# Mutating an antibody against a UPF0033 domain

The surface this antibody Fv covers is built from helices and adjoining loops, with hydrophobic and aromatic side chains lying among charged ones. It belongs to a UPF0033 domain-containing protein from Candidatus Marsarchaeota group 2.

Target sequence: MPYSREVGRGVAVMSQESSGGVRVVDTRGMVCPYPSFEAARAFMQASSGEVIQLITDNEESARSSIPQLLERKGVEFKLEEKQGYWVITFRKP

Starting antibody: VH: QVQLVQSGAEVKKPGASVKVSCKASGYTSEYSMMNWVRQAPGQGLEWIGWIADFIDSTKYNEKFKGRVTMTRDTSISTAYMELSRLRSDDTAVYYCATLLFGPDHEEQYWGQGTLVTVSS VL: DIQMTQSPSSLSASVGDRVTITCKASQNIGSFLAWFQQKPGKAPKALIYSANKLYSGVPSRFSGSGSGTDFTLTISSLQPEDFATYYCQQNYGPPFTFGQGTKLEIK

This is the structural model for those sequences.
């Protein structure tokens, strides 16, 4: 894996707000359940129609807990595997 | 106000089980993680596990492998921690503690503790 | 398991003193560090999360700093109600281990 990332700074979600309705939330370095908490926090903060891109390097979060959160809310999402991490993209309804 | 009220003290013999309850009231967020922590007499704090409702998931400290079960009854806002095959070194005060996540803050509340004494 | 080592194990201080307690993790835990206060016969009370963020209702004389492996709790001007045992806890990865505690006593 060519990428190595320091743990614990992904919570800078509040400082990563994007213009144009896309919110990028980088949770790399966090382990379950924390990426799903940040997904929930981003969901609470987002306006209707805003696109959220949640980034995680934790497989359990990417493949299980975040999908479960979104499915419980009836939200469709796209899961993309990158080099050493995952991106989950969804829209706030 | 958020309050966590735990069941009363218990005295158990080695080999028995104990089930401690933790009733929650006054929650301000639907996103929560309930932790269970114990403290042996005169000792520090030891994490037992968590249960996170909004993702329907649990995690246990491997030290308690096969002996601990955490459950919830959402109809009465109550969490349970059951510890089986008790030993004398399981004598401790058992605490529940909830972590509540808001959009830009966190809150944490603790139960009053439940003394479990294991003696022959 | 991630080991959390606090120092000192105990200290004596006077009202008004500036007090510093340290916590060292056996591996990088980023900012996933919390501080707790516990008085005899009582449940712990959460003070700080994410290394440096105060819980609501915690007096501003408490502050936290650090990231990675080295963390500090500071009480800027000690008050009579601050005499207690203080614990750090990592919540980076299970098991969510605590430090052994630091007992702060009145001099």
């Amino acid at each position: 894996m060519p990428y190595s990332r320091e743990v614990g700074r992904g919570v800078a979600v509040m400082s990563q707000e994007s213009s144009g309705g896309v919110r990028v939330v980088d949770t790399r370095g966090m382990v379950c359940p924390y990426p799903s908490f940040e997904a929930a926090r981003a969901f609470m903060q987002a306006s209707s129609g805003e696109v959220i891109q949640l980034i995680t390097d934790n497989e359990e979060s990417a493949r299980s807990s975040i999908p479960q959160l979104l499915e419980r809310k009836g939200v469709e999402f796209k899961l993309e595997e990158k080099q050493g991490y995952w991106v989950i993209t969804f829209r706030k309804p | 106000q958020v309050q966590l009220v735990q069941s009363g003290a218990e005295v158990k013999k080695p080999g028995a089980s104990v089930k401690v309850s933790c009733k929650a009231s006054g929650y301000t967020s639907e996103y929560s993680m309930m932790n269970w922590v114990r403290q042996a007499p005169g000792q520090g704090l030891e994490w037992i596990g968590w249960i996170a409702d909004f993702i329907d998931s649990t995690k246990y400290n491997e030290k308690f492998k096969g002996r601990v079960t955490m459950t919830r009854d959402t109809s009465i806002s109550t969490a349970y921690m059951e510890l089986s095959r008790l030993r004398s070194d399981d004598t401790a005060v058992y605490y529940c503690a909830t972590l509540l996540f808001g959009p830009d803050h966190e809150e944490q509340y603790w139960g009053q503790g439940t003394l479990v004494t294991v003696s022959s | 398991d991630i080991q959390m080592t606090q120092s000192p194990s105990s200290l004596s201080a006077s009202v008004g003193d500036r007090v510093t307690i340290t916590c060292k993790a056996s591996q990088n835990i980023g900012s996933f560090l919390a501080w707790f206060q516990q008085k005899p016969g009582k449940a712990p009370k959460a003070l700080i999360y994410s290394a440096n963020k105060l819980y609501s209702g915690v007096p501003s004389r408490f502050s936290g700093s650090g990231s990675g492996t080295d963390f500090t709790l500071t009480i800027s001007s000690l008050q009579p109600e601050d005499f207690a045992t203080y614990y750090c806890q990592q919540n980076y990865g299970p098991p969510f281990t605590f430090g052994q505690g630091t007992k702060l006593e009145i001099k």

All structures and binding outcomes here are computed predictions, not measurements. The prefixes H: and L: mark the antibody's heavy and light chains, each numbered sequentially, and unprefixed residues belong to the target. Each candidate is made from, and compared with, the best design so far, called the parent.

## 1. H:E106T + L:S31N

What happens when H:E106T in CDR-H3 is paired with L:S31N in CDR-L1?

The candidate ranks higher and becomes the parent. Threonine replaces the glutamate's salt bridge to R41 with a hydrogen bond, while L:N31 makes no stable contact where serine grazed V7. Elsewhere, H:Y31 gains packing against F37, L:F32 meets G29, and H:D104 hydrogen-bonds to Q45. Because the mutations arrive together, neither can be credited alone.

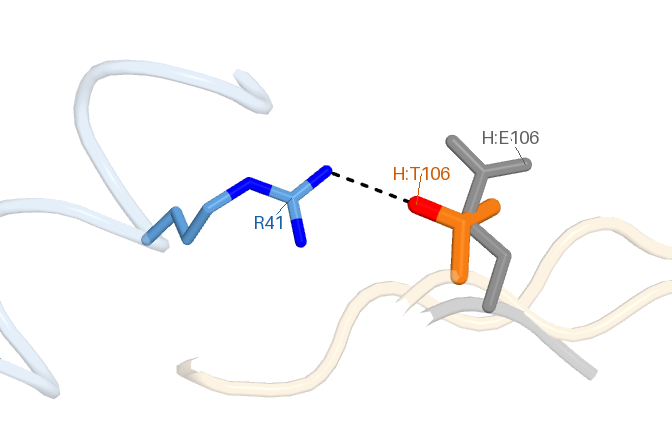
H:E106T is shown with the old side chain in gray, the new one in orange and target R41 in blue. In every panel, a dashed line is a polar contact in that particular model; only those that persist from model to model count as bonds in the text.

## 2. H:S57K

How does H:S57K in CDR-H2 fare?

It is predicted to strengthen binding and is carried forward. Serine hardly reaches E60, whereas lysine forms a salt bridge with it and both packs against and hydrogen-bonds to S64. H:I55 also picks up contact with S36. Lysine's length and positive charge probably suit this acidic, polar patch.

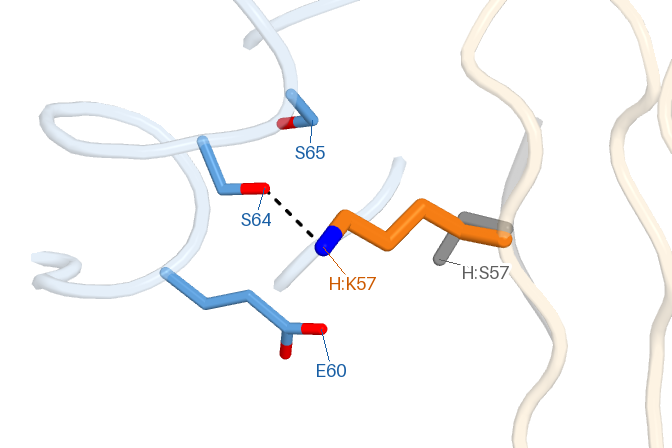
H:S57K is shown near E60, S64 and S65, with the old binder laid onto the new pose.

## 3. H:G102L

Does adding a side chain to CDR-H3 with H:G102L make a difference?

The mutation is predicted to be neutral, so the parent stays. Glycine and leucine both make a backbone hydrogen bond to R41, and the added bulk finds no lasting partner.

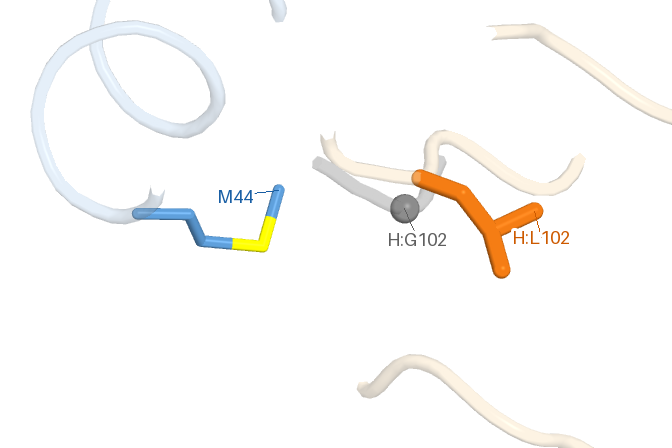
H:G102L is shown beside target M44.

## 4. H:D56N

What follows when H:D56N removes a charge from CDR-H2?

The ranking is about the same, and aspartate is kept. Although H:D56 forms a salt bridge with R72 in the starting design, in this parent it only brushes Q68 and R72, as does asparagine. L:F32 loses its packing against V7 at no evident cost.

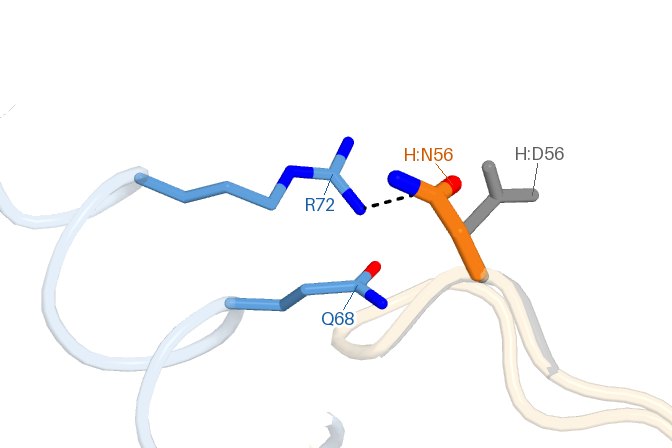
H:D56N appears with target Q68 and R72.

## 5. H:D104P

How does CDR-H3 respond to H:D104P?

The predicted effect is negative, and the mutation is dropped. Aspartate only skims R41 and Q45, and proline has no stable contact. The neighbors, however, lose their backbone hydrogen bonds, H:G102 to R41 and H:P103 to Q45. H:P103 now packs against Q45, and L:F32 leaves V7. Proline restricts the backbone and may bend the loop out of its hydrogen-bonding shape.

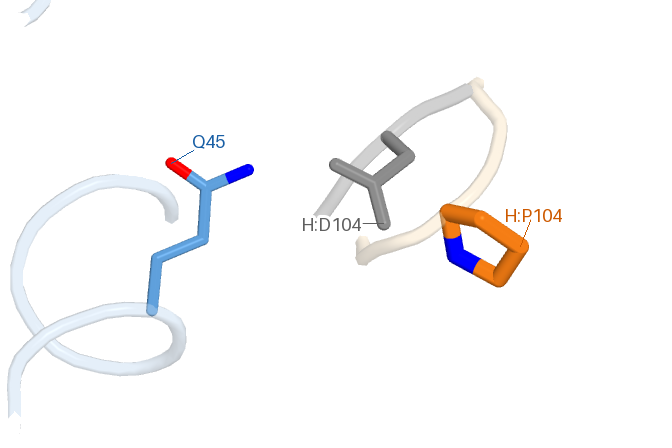
H:D104P is drawn next to target Q45.

## 6. L:G93Q

What does L:G93Q do in CDR-L3?

It ranks level with the parent and is not adopted. Neither glycine nor glutamine holds a contact with the target, which probably explains the indifference.

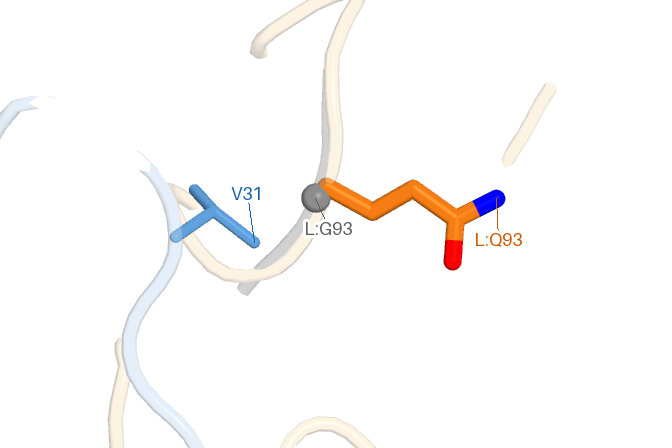
L:G93Q is shown with target V31.

## 7. H:Y31F + H:S32Y

Where does the CDR-H1 pair H:Y31F + H:S32Y rank?

It ranks about equal to the parent, which remains. Without the hydroxyl, H:F31 packs against K73 instead of hydrogen-bonding to it, and it keeps A40 and M44 but loses F37. H:Y32, despite its size, touches F37 as lightly as serine does.

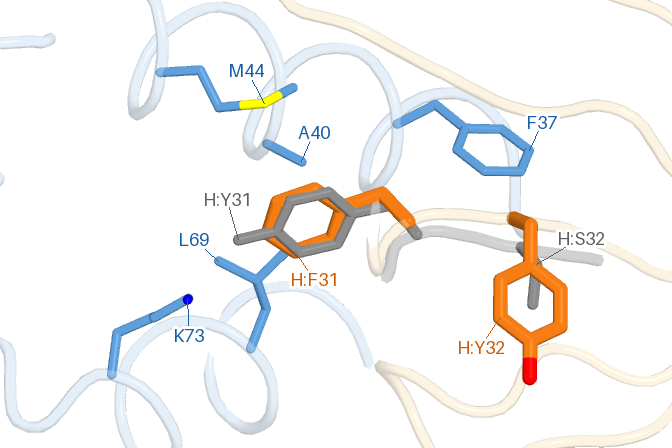
H:Y31F + H:S32Y is shown among target F37, A40, M44, L69 and K73.

## 8. H:T106E

What if H:T106E restores the original CDR-H3 glutamate?

The predicted effect is neutral, and threonine stays. Its packing against Y3 and hydrogen bond to R41 give way to salt bridges with R9 and R41, apparently an even trade. This hints that L:S31N matters in candidate 1, although the background now also includes H:S57K.

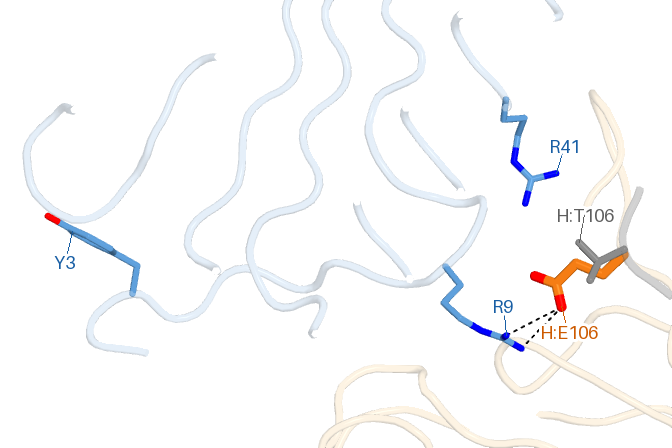
H:T106E appears with target Y3, R9 and R41.

## 9. H:T106M + L:F96L

What comes of changing both CDR3 loops with H:T106M + L:F96L?

This candidate is expected to be a weaker binder and is set aside. Methionine holds neither Y3 nor R41, and leucine loses the phenylalanine's packing against V31 and Y34. The pose shifts: L:F32 and L:N91 engage Y34, while H:M33 loses Y34, H:Y31 loses F37 and L:F32 loses V7. The missing polar partner for R41, the missing aromatic ring, or both could be responsible.

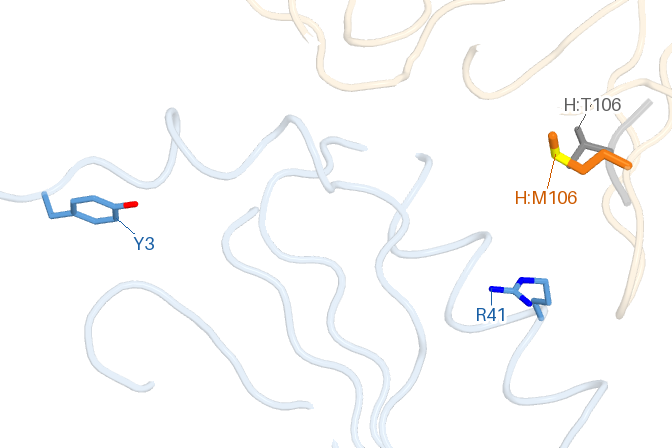
H:T106M is drawn with target Y3 and R41.

## 10. L:K53T + L:G93Q

How does L:K53T in CDR-L2 perform alongside L:G93Q?

The pair is predicted to be neutral, leaving the parent in place. Threonine gives up the lysine's salt bridge to E6, and L:Q93 again finds no partner. Since L:G93Q alone is also neutral, that bridge seems dispensable, perhaps because water satisfies the charges about as well.

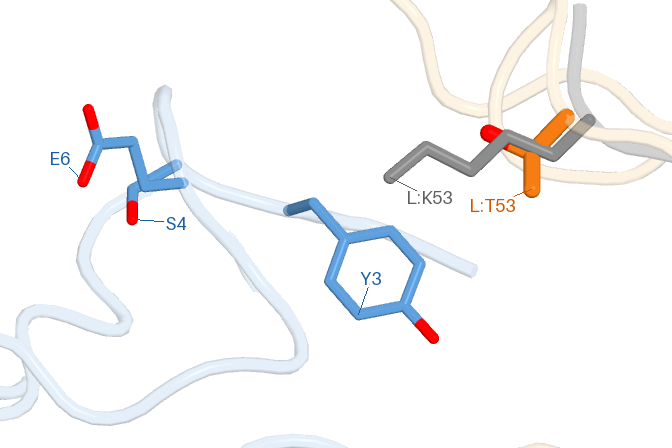
L:K53T is shown near target Y3, S4 and E6.

## 11. H:Y31F + L:Y92P

What is the result of combining H:Y31F with L:Y92P in CDR-L3?

The combination is predicted to be deleterious and is not kept. H:F31 packs against A40, M44, L69 and K73, losing F37 and the K73 hydrogen bond. L:Y92 grazes R9 and V31, and proline grazes only V31, but the pose moves and L:F96 loses V31 and Y34. As H:Y31F is tolerated in candidate 7, proline distorting CDR-L3 is a plausible cause, though it is not tested alone.

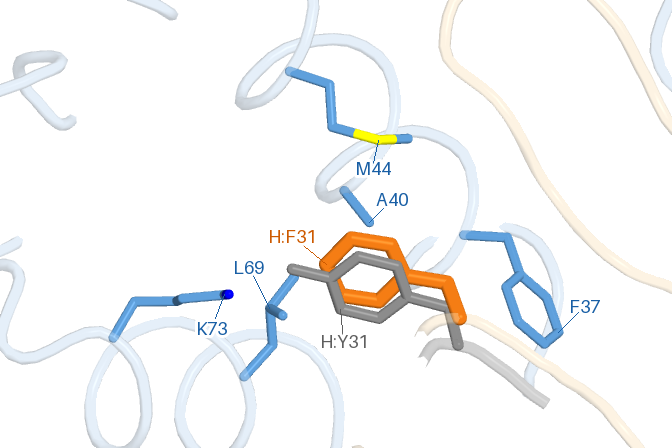
H:Y31F appears among target F37, A40, M44, L69 and K73.

## 12. H:S32G + H:P103Y

Do H:S32G in CDR-H1 and H:P103Y in CDR-H3 change the ranking?

It hardly moves, and the parent is retained. Glycine, like serine, just brushes F37. Tyrosine preserves the proline's packing against M44 and backbone hydrogen bond to Q45, and adds packing against Q45 without a net gain for the pair.

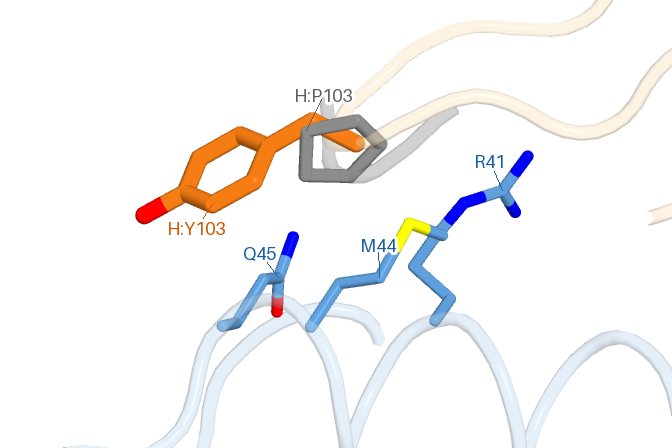
H:P103Y is shown with target R41, M44 and Q45.

## 13. H:H105G + L:G93Q

What happens when H:H105G in CDR-H3 accompanies L:G93Q?

Predicted binding is essentially unchanged, so neither mutation is kept. Histidine's backbone hydrogen bond to R41 fades to a light touch with glycine. The pose shifts, with L:F32 trading V7 for G10 and L:N31 hydrogen-bonding to the G10 backbone. These gains may offset the losses.

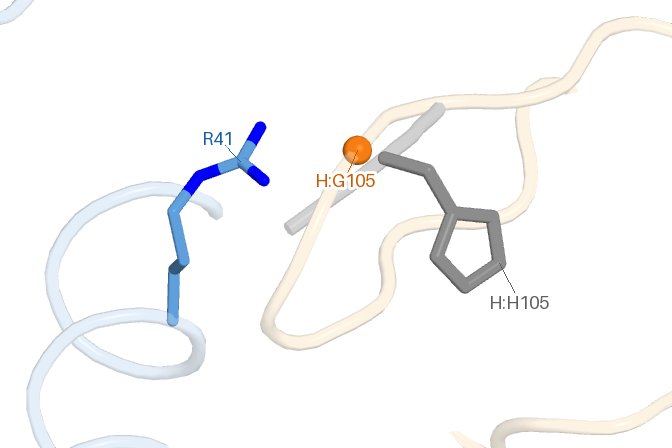
H:H105G is drawn beside target R41.

## 14. H:D53W + L:Y55W

How do tryptophans fare in the CDR2 loops, as H:D53W + L:Y55W?

The candidate ranks far lower and is discarded. In the parent, H:D53 makes a backbone hydrogen bond with R72, and L:Y55 scarcely meets Y3. The candidate cannot be placed reliably on the target, so its contacts offer no explanation. Crowding by either large ring is possible, as is a cost from removing negative charge near R72.

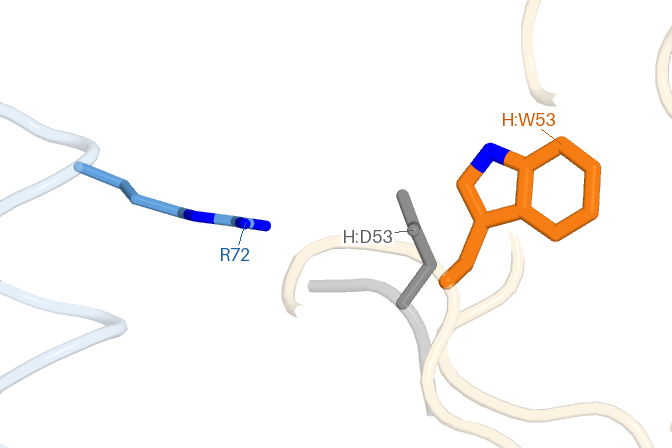
H:D53W is shown near R72, with the candidate laid onto the parent's pose.

## 15. H:S32L

What effect does H:S32L have in CDR-H1?

It is predicted to be neutral, and the parent stands. Leucine only skims F37, just as serine, tyrosine and glycine do, suggesting that this side chain contributes little to the interface.

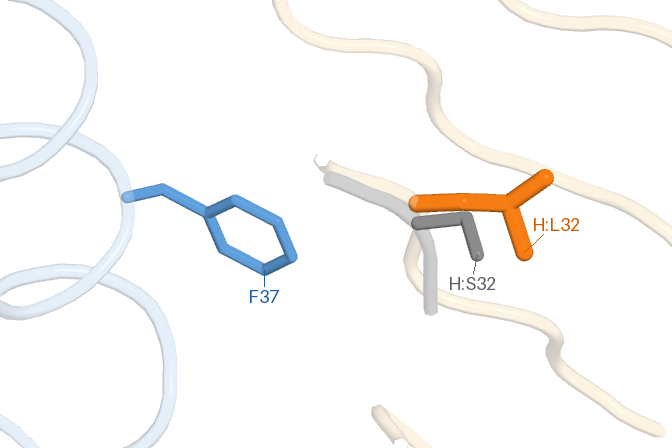
H:S32L appears next to target F37.

## What the predictions favor

The best design is candidate 2, carrying H:S57K + H:E106T + L:S31N. It ranks far higher than the starting antibody, and its interface is modelled with confidence.

Final antibody: VH: QVQLVQSGAEVKKPGASVKVSCKASGYTSEYSMMNWVRQAPGQGLEWIGWIADFIDKTKYNEKFKGRVTMTRDTSISTAYMELSRLRSDDTAVYYCATLLFGPDHTEQYWGQGTLVTVSS VL: DIQMTQSPSSLSASVGDRVTITCKASQNIGNFLAWFQQKPGKAPKALIYSANKLYSGVPSRFSGSGSGTDFTLTISSLQPEDFATYYCQQNYGPPFTFGQGTKLEIK

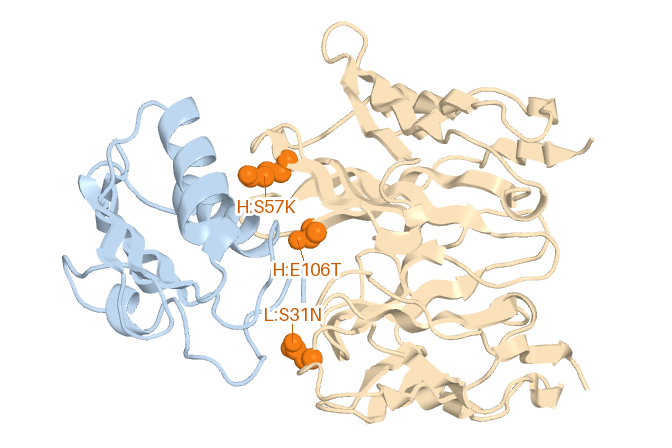
The whole final complex shows the target in pale blue, the binder in pale orange and the side chains that differ from the start as orange spheres.

The predictions favor aromatic and hydrophobic side chains over the target's P33, Y34, F37 and nearby nonpolar residues, supplied by H:Y31, H:M33, H:W50, H:F54, H:I55, H:F101, L:F32 and L:F96. Around this core they favor complementary polar groups. The clearest case is the long, positive H:K57, which joins H:K59 at E60, while the acidic H:E30 pairs with K73. R41 accepts either H:T106 or H:E106, and L:N31 hydrogen-bonds to the E6 backbone in the final model. CDR-H3 appears to need a shape that presents its backbone to R41 and Q45.

Substitutions at H:S32, H:D56, H:G102 and L:G93 offer little. The predictions argue against proline in place of H:D104. With less certainty about the individual mutations, which come in pairs, they also disfavor proline at L:Y92, losing the L:F96 ring together with the polar H:T106, and tryptophans at H:D53 and L:Y55.